# An antibody Fv against a macadamia inhibitor-like protein

An isoleucine on a helix of the target, a trypsin/subtilisin inhibitor-like protein from Macadamia integrifolia, sits among side chains from both antibody chains. All structures and binding effects here are computed, not measured.

Target: MEPFPNCTSCTCAKEACADHFPAGTKVKWPELLGVKGKEAVQVIKKENELVTPWLIAKHDIFLHYVCCDRVFVIVDSENRDPEALVCAIPRVG

Starting Fv: VH: EVQLLESGPELVRLGASVKVSCKASGYTFTDYIMYWVKQSHGKSLEWIGYIAPRDGITSYNQKFKGKATLTVDKSSSTAFMHLNSLTSEDSAVYYCARLNIRSATEFYLDYWGQGTSVTVSS VL: DIVMTQAAPSVPVTPGESVSISCRSSKSLEYFDGNIFLYWFLQRPGQSPQLLIYRVSNRYSGVPDRFSGSGSGTAFTLRISKVEAEDVGVYYCMQFYLSSLTFGGGTKLDVK

Predicted structure:
Amino acid sequence: MEPFPNCTSCTCAKEACADHFPAGTKVKWPELLGVKGKEAVQVIKKENELVTPWLIAKHDIFLHYVCCDRVFVIVDSENRDPEALVCAIPRVG
Amino acid sequence: EVQLLESGPELVRLGASVKVSCKASGYTFTDYIMYWVKQSHGKSLEWIGYIAPRDGITSYNQKFKGKATLTVDKSSSTAFMHLNSLTSEDSAVYYCARLNIRSATEFYLDYWGQGTSVTVSS
Amino acid sequence: DIVMTQAAPSVPVTPGESVSISCRSSKSLEYFDGNIFLYWFLQRPGQSPQLLIYRVSNRYSGVPDRFSGSGSGTAFTLRISKVEAEDVGVYYCMQFYLSSLTFGGGTKLDVK
Repeated sequence: MEPFPNCTSCTCAKEACADHFPAGTKVKWPELLGVKGKEAVQVIKKENELVTPWLIAKHDIFLHYVCCDRVFVIVDSENRDPEALVCAIPRVG
Repeated sequence: EVQLLESGPELVRLGASVKVSCKASGYTFTDYIMYWVKQSHGKSLEWIGYIAPRDGITSYNQKFKGKATLTVDKSSSTAFMHLNSLTSEDSAVYYCARLNIRSATEFYLDYWGQGTSVTVSS
Repeated sequence: DIVMTQAAPSVPVTPGESVSISCRSSKSLEYFDGNIFLYWFLQRPGQSPQLLIYRVSNRYSGVPDRFSGSGSGTAFTLRISKVEAEDVGVYYCMQFYLSSLTFGGGTKLDVK
């Protein structure tokens, strides 16, 4: 059984990532839009232990560096203030 | 062994265009963002832009918008930089450089091409 | 825009001596967690830049421990202890902020 997609090169993204988690695994958090970044990170850690949430800024270089084991928590702060609000829906890939 | 091999020196006329290539080997091309950097003679380095090879998304230093166009050919693991409407200010050495992102706090330009000299003559 | 300034364009040094190279930014580029993504590169004659130091003070793999970086706020230093002949070249600082790169003007280390 594979709890993670085999994404050794970070070429797996989007729906391909979602298909590789066990059935019932949460892969998208629409409800976290507008929540403080630090709180969103904690919710994601609790609700999917197979991923690592990354708190990043809008327009950060990391936006182009997706992988199935990362969930970007994009906040409206250039210096990545964890009190800033999530400005995009967090999801796997 | 990771290598970035750039195309050879270019001697071009004012107003012409040039296309510089950067062939990557020894790693999975689509996993790493590629930066392009200009070094004018006797001056420092300036970033031109970057390209994410997986989806072809680019971003440019505002100074080079309209001057440079970045593309990739995934099948040949090659990045390209096209410079248009060349002036004497475009005479420089141009580098491709791979961005390695290991974590949110550990990332760097770890491998550079050997540089492509572009000389613009009247 | 952010400007990175290396005030000394050249520093002569004798093998075995130590040297420091300074770099200043026009404003602080500190993230909320205190990280500053400040880098040092060496460009030996006829070669492309090579990475020495990342995130102010971390040596890149294979870089000798005679190279060390320090600094905070807007002022940064690369120290080279017991300089060797192979250390000749131009040293550049660089700030990485979001997706932008800003290089200093370079400091040539002239090893006698």

Numbering is sequential along each chain. That isoleucine is target I61, with F62 and H64 nearby. Each mutant is built on, and compared with, the best design so far.

## Mutant 1

Problem: Is the Fv predicted to attach better after heavy-chain D31->T/I33->S and light-chain Y31->W?

Solution: No, less well. Heavy-chain S33 hydrogen-bonds to target Y65 but gives up isoleucine's packing on target I61 and H64, a possible cause. Heavy-chain T31 only grazes the target, and light-chain W31 keeps tyrosine's contacts with target N79 and R80.

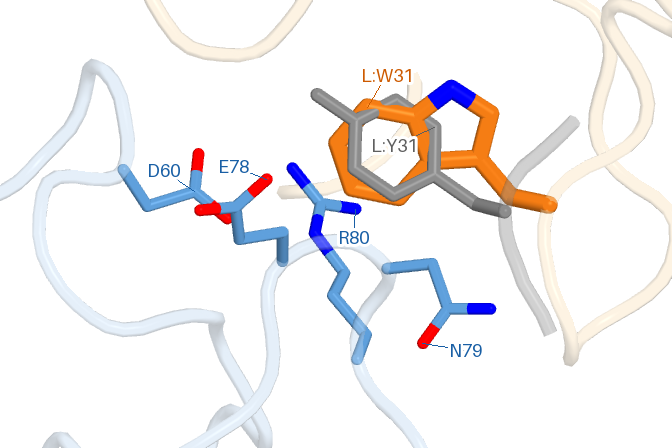
Light-chain Y31->W near target N79 and R80, with the old side chain gray, the new orange and target residues blue. The close-ups each come from a single predicted structure, whose polar contacts are dashed; the discussion ignores those that don't recur across predictions.

## Mutant 2

Problem: Is it true that heavy-chain Y50->Q binds more poorly in the model?

Solution: Yes. This CDR-H2 tyrosine lies against target I61 and H64 and hydrogen-bonds to the latter. Glutamine yields no reliable pose, perhaps for want of a broad ring.

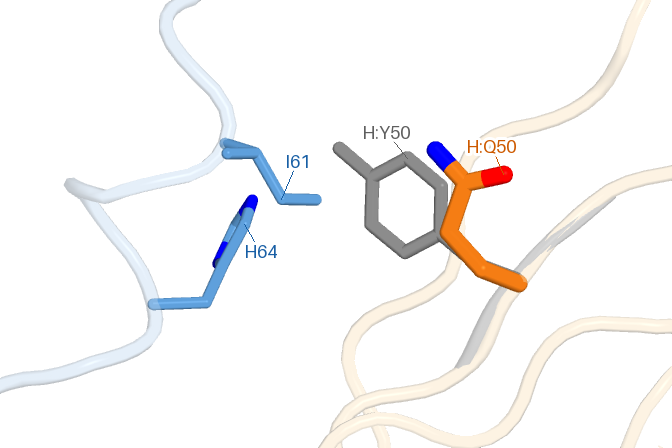
Heavy-chain Y50->Q, overlaid on the earlier pose, with target I61 and H64.

## Mutant 3

Problem: With heavy-chain A104->G and light-chain F32->E/F96->A, would the predicted hold be firmer?

Solution: No, far less firm. The original residues touch target W54, the N79–P82 loop and I61, respectively. Placement becomes uncertain, but all three mutations remove nonpolar surface, and glutamate might repel target D81.

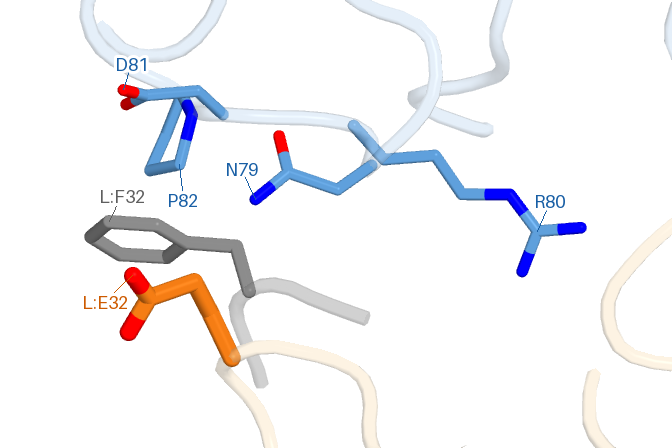
Light-chain F32->E, overlaid on the earlier pose, with target N79 through P82.

## Mutant 4

Problem: How does computed binding shift, if at all, with light-chain F32->I?

Solution: It shifts downward. Isoleucine in CDR-L1 still meets target N79 and D81 but loses P82 and the backbone hydrogen bond with N79. A flat ring probably fits this loop better.

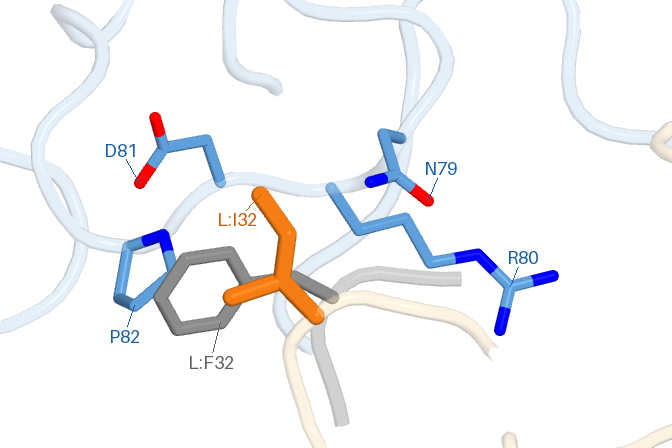
Light-chain F32->I beside target N79, D81 and P82.

## Mutant 5

Problem: What verdict does heavy-chain I101->S earn?

Solution: Unfavourable; predicted binding goes down. This CDR-H3 isoleucine rests on target F62 and Y65, with a backbone hydrogen bond to Y65. Serine gives no trustworthy pose and is probably too small and polar for these rings.

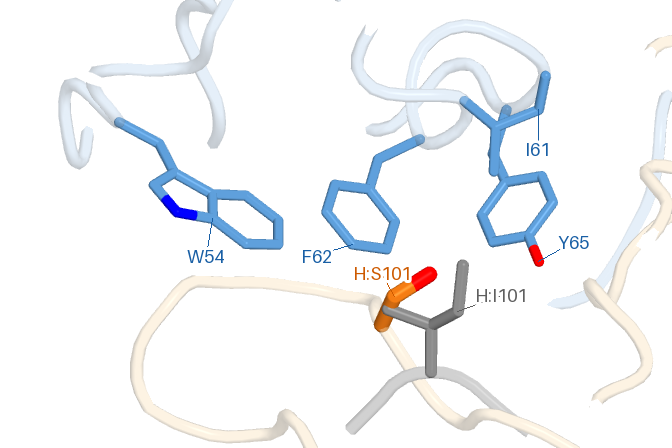
Heavy-chain I101->S near target F62 and Y65.

## Mutant 6

Problem: Will heavy-chain Y35->L/L99->I/A104->P let the Fv engage more strongly?

Solution: No, less strongly, by prediction. Heavy-chain Y35 and L99 contact target I61, while heavy-chain A104 meets target W54. The replacements are nonpolar, so shape may be the issue, but the pose is too uncertain to tell.

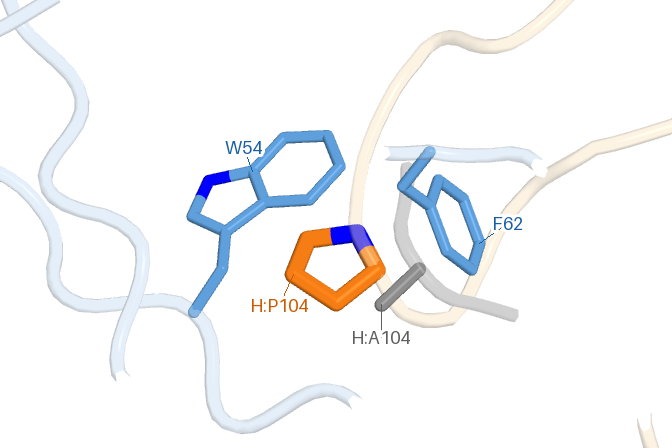
Heavy-chain A104->P near target W54 and F62.

## Mutant 7

Problem: Does modelled attachment improve after heavy-chain R54->S and light-chain Y31->R/L98->K?

Solution: No, it worsens greatly. Heavy-chain R54 hydrogen-bonds to the target backbone at C10 and V66. Light-chain Y31 lies on target N79 and R80, and light-chain L98 on target D60 and E78. No dependable pose emerges, though the new arginine might repel target R80.

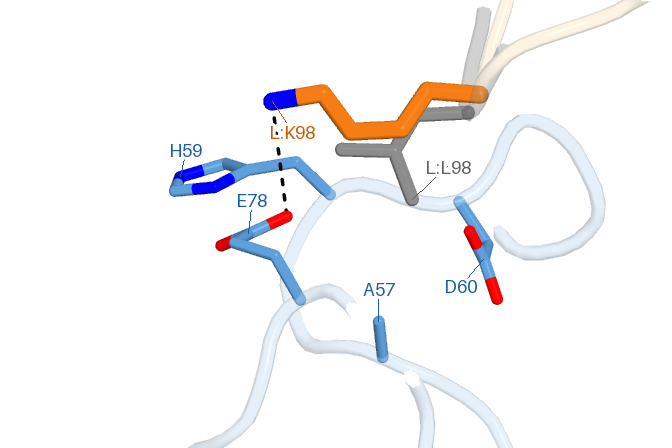
Light-chain L98->K near target D60 and E78.

## Mutant 8

Problem: Is heavy-chain Y50->F/R54->S/S103->V expected to bind more poorly?

Solution: No, comparably, in a shifted pose. Heavy-chain F50 keeps target I61 but loses H64, and heavy-chain S54 drops arginine's hydrogen bonds. New contacts may compensate, including heavy-chain V103 with target D69 and heavy-chain I101 with target C7.

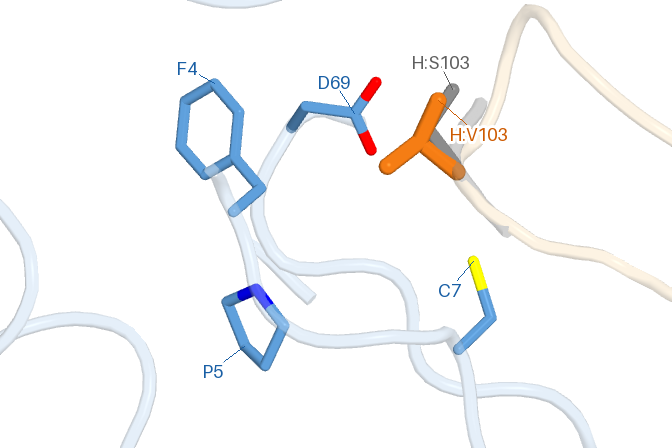
Heavy-chain S103->V near target C7 and D69, with the old binder overlaid on the new pose.

## Mutant 9

Problem: Would heavy-chain L99->Q give a firmer hold?

Solution: No, the predicted hold is far weaker. Leucine in CDR-H3 presses on target I61, and with glutamine the model cannot settle on a pose. Burying a polar amide against that hydrocarbon is probably costly.

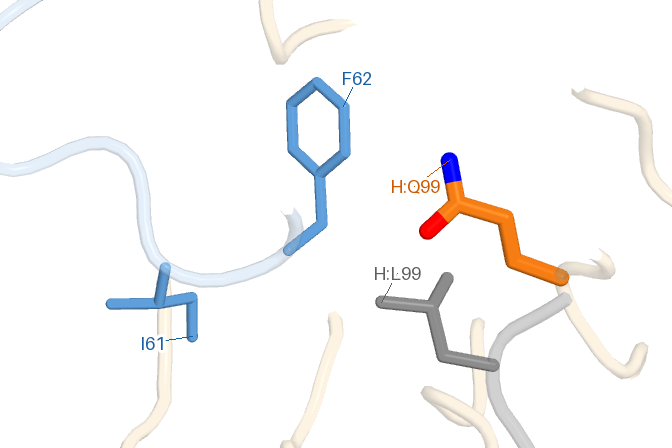
Heavy-chain L99->Q beside target I61 and F62.

## Mutant 10

Problem: How does binding shift with heavy-chain E106->H and light-chain I36->T/F96->L?

Solution: Downward, in the prediction. Of the original residues, only light-chain F96 steadily touches the target, at I61. Losing its ring may matter, but the pose is doubtful and the other mutations could act indirectly.

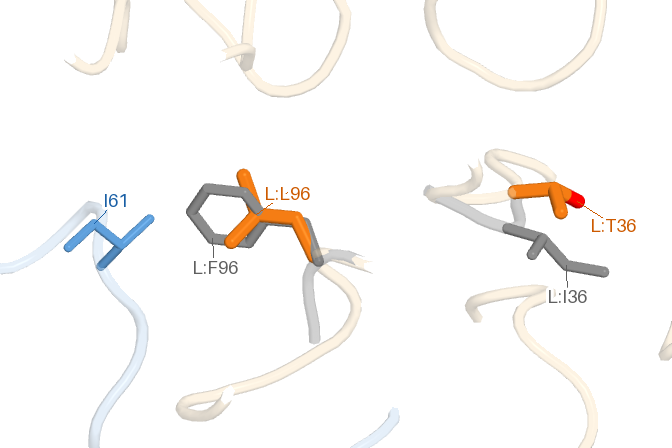
Light-chain F96->L/I36->T, overlaid on the earlier pose, with target I61.

## Mutant 11

Problem: What is the verdict on heavy-chain R54->S and light-chain F37->Y/Y97->F?

Solution: Neutral; computed binding is flat. Arginine's hydrogen bonds disappear again, so they look dispensable, and heavy-chain Y50 loses target H64. Light-chain F97 gains packing on target E78, while light-chain Y37, like phenylalanine, only brushes target R80. The starting design remains the best so far.

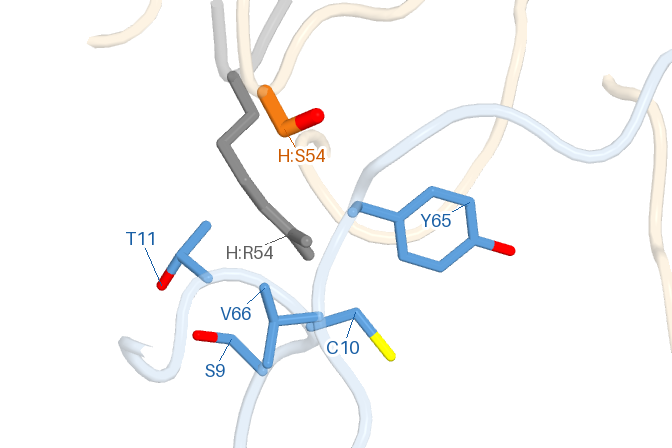
Heavy-chain R54->S near target C10, T11, Y65 and V66.

## Mutant 12

Problem: Will heavy-chain I33->V/I101->V and light-chain Y97->H strengthen engagement?

Solution: Yes, predicted binding is stronger, and all three mutations carry forward. Heavy-chain V33 keeps target I61 and H64, adding packing and a backbone hydrogen bond with Y65. Heavy-chain V101 keeps target F62 and Y65 but loses its hydrogen bond, while light-chain H97 skims target E78. Heavy-chain L99 now reaches target Y65 too. The smaller valines may make room for that ring, though no mutation can be credited alone.

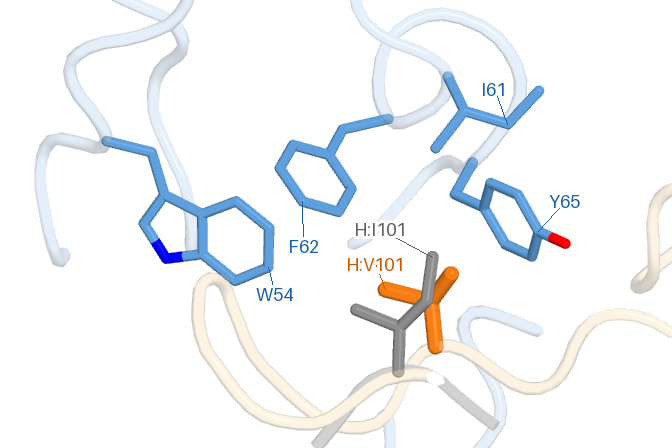
Heavy-chain I101->V near target F62 and Y65.

## Mutant 13

Problem: Does the Fv attach better after heavy-chain Y35->N and light-chain F32->Y/F96->Y?

Solution: No, modelled attachment is weaker. Heavy-chain N35 largely loses target I61, and light-chain Y32 loses the backbone hydrogen bond with target N79. Light-chain Y96 adds hydrogen bonds to target D60 and I61, apparently too little to compensate.

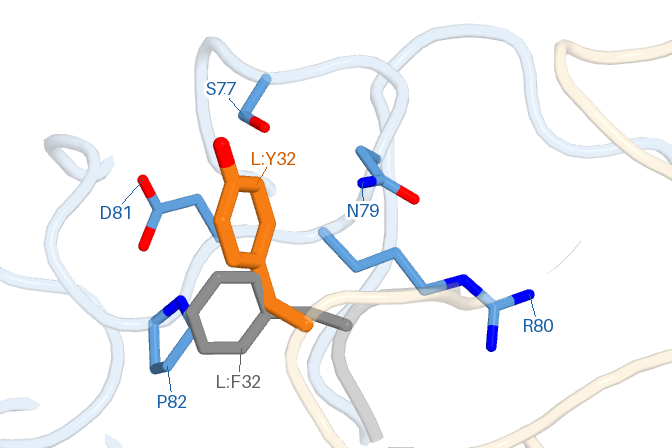
Light-chain F32->Y beside target N79, D81 and P82.

## Mutant 14

Problem: Is it true that heavy-chain Y50->L is predicted to bind more poorly?

Solution: Yes, far more poorly. Leucine keeps target I61 but loses H64. Target I61 also loses heavy-chain Y35 and its backbone hydrogen bond with light-chain L98. Since phenylalanine is tolerated in mutant 8, the ring may matter more than the hydroxyl.

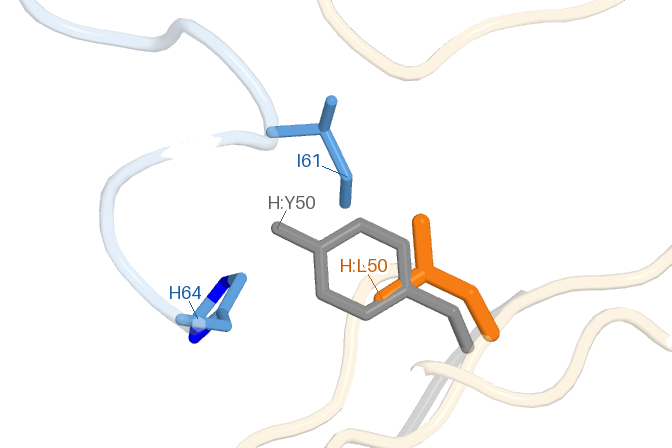
Heavy-chain Y50->L beside target I61 and H64.

## Mutant 15

Problem: Would heavy-chain A104->R make the hold firmer?

Solution: Yes, it is predicted to be firmer, and the mutation is kept. Like alanine, this CDR-H3 arginine contacts target W54, but it may cover more of the ring or form a cation–π interaction. Light-chain H97 also gains packing on target E78 and a hydrogen bond to its backbone.

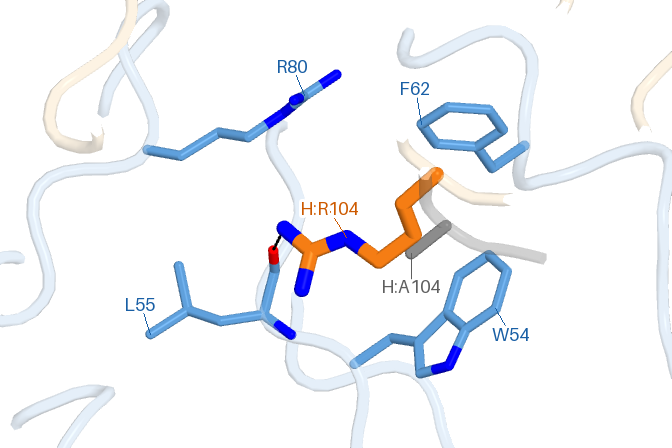
Heavy-chain A104->R near target W54, F62 and R80.

## What the target wants

The best design overall carries heavy-chain I33->V/I101->V/A104->R and light-chain Y97->H. Its predicted binding is far better than the starting design's, with moderate confidence in the interface.

Final Fv: VH: EVQLLESGPELVRLGASVKVSCKASGYTFTDYVMYWVKQSHGKSLEWIGYIAPRDGITSYNQKFKGKATLTVDKSSSTAFMHLNSLTSEDSAVYYCARLNVRSRTEFYLDYWGQGTSVTVSS VL: DIVMTQAAPSVPVTPGESVSISCRSSKSLEYFDGNIFLYWFLQRPGQSPQLLIYRVSNRYSGVPDRFSGSGSGTAFTLRISKVEAEDVGVYYCMQFHLSSLTFGGGTKLDVK

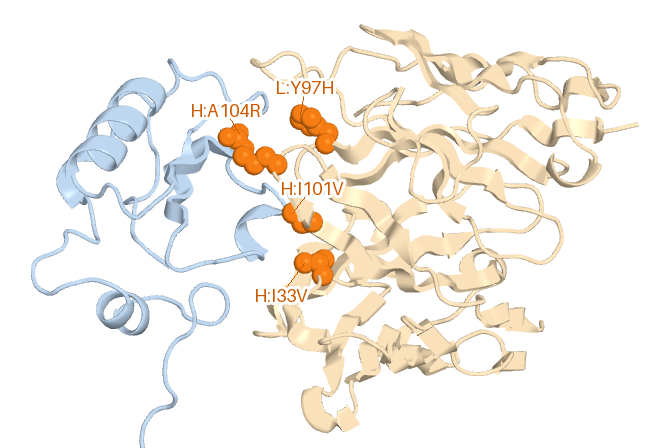
The final complex, with the target pale blue, the binder pale orange and mutated side chains as orange spheres.

The predictions favor nonpolar packing around target I61, F62, H64 and Y65: an aromatic ring at heavy-chain 50, leucine at 99, and compact hydrophobic residues at 33 and 101. Heavy-chain Y35 and light-chain F96 seem worth keeping, though neither is tested alone. At the edges, they favor heavy-chain R104 against target W54 and light-chain F32 against the target's N79–P82 loop.

Avoid polar side chains at heavy-chain 99 and 101, and avoid giving up the rings at heavy-chain 50 and light-chain 32. In these models, extra hydrogen bonds do not reliably make up for lost packing.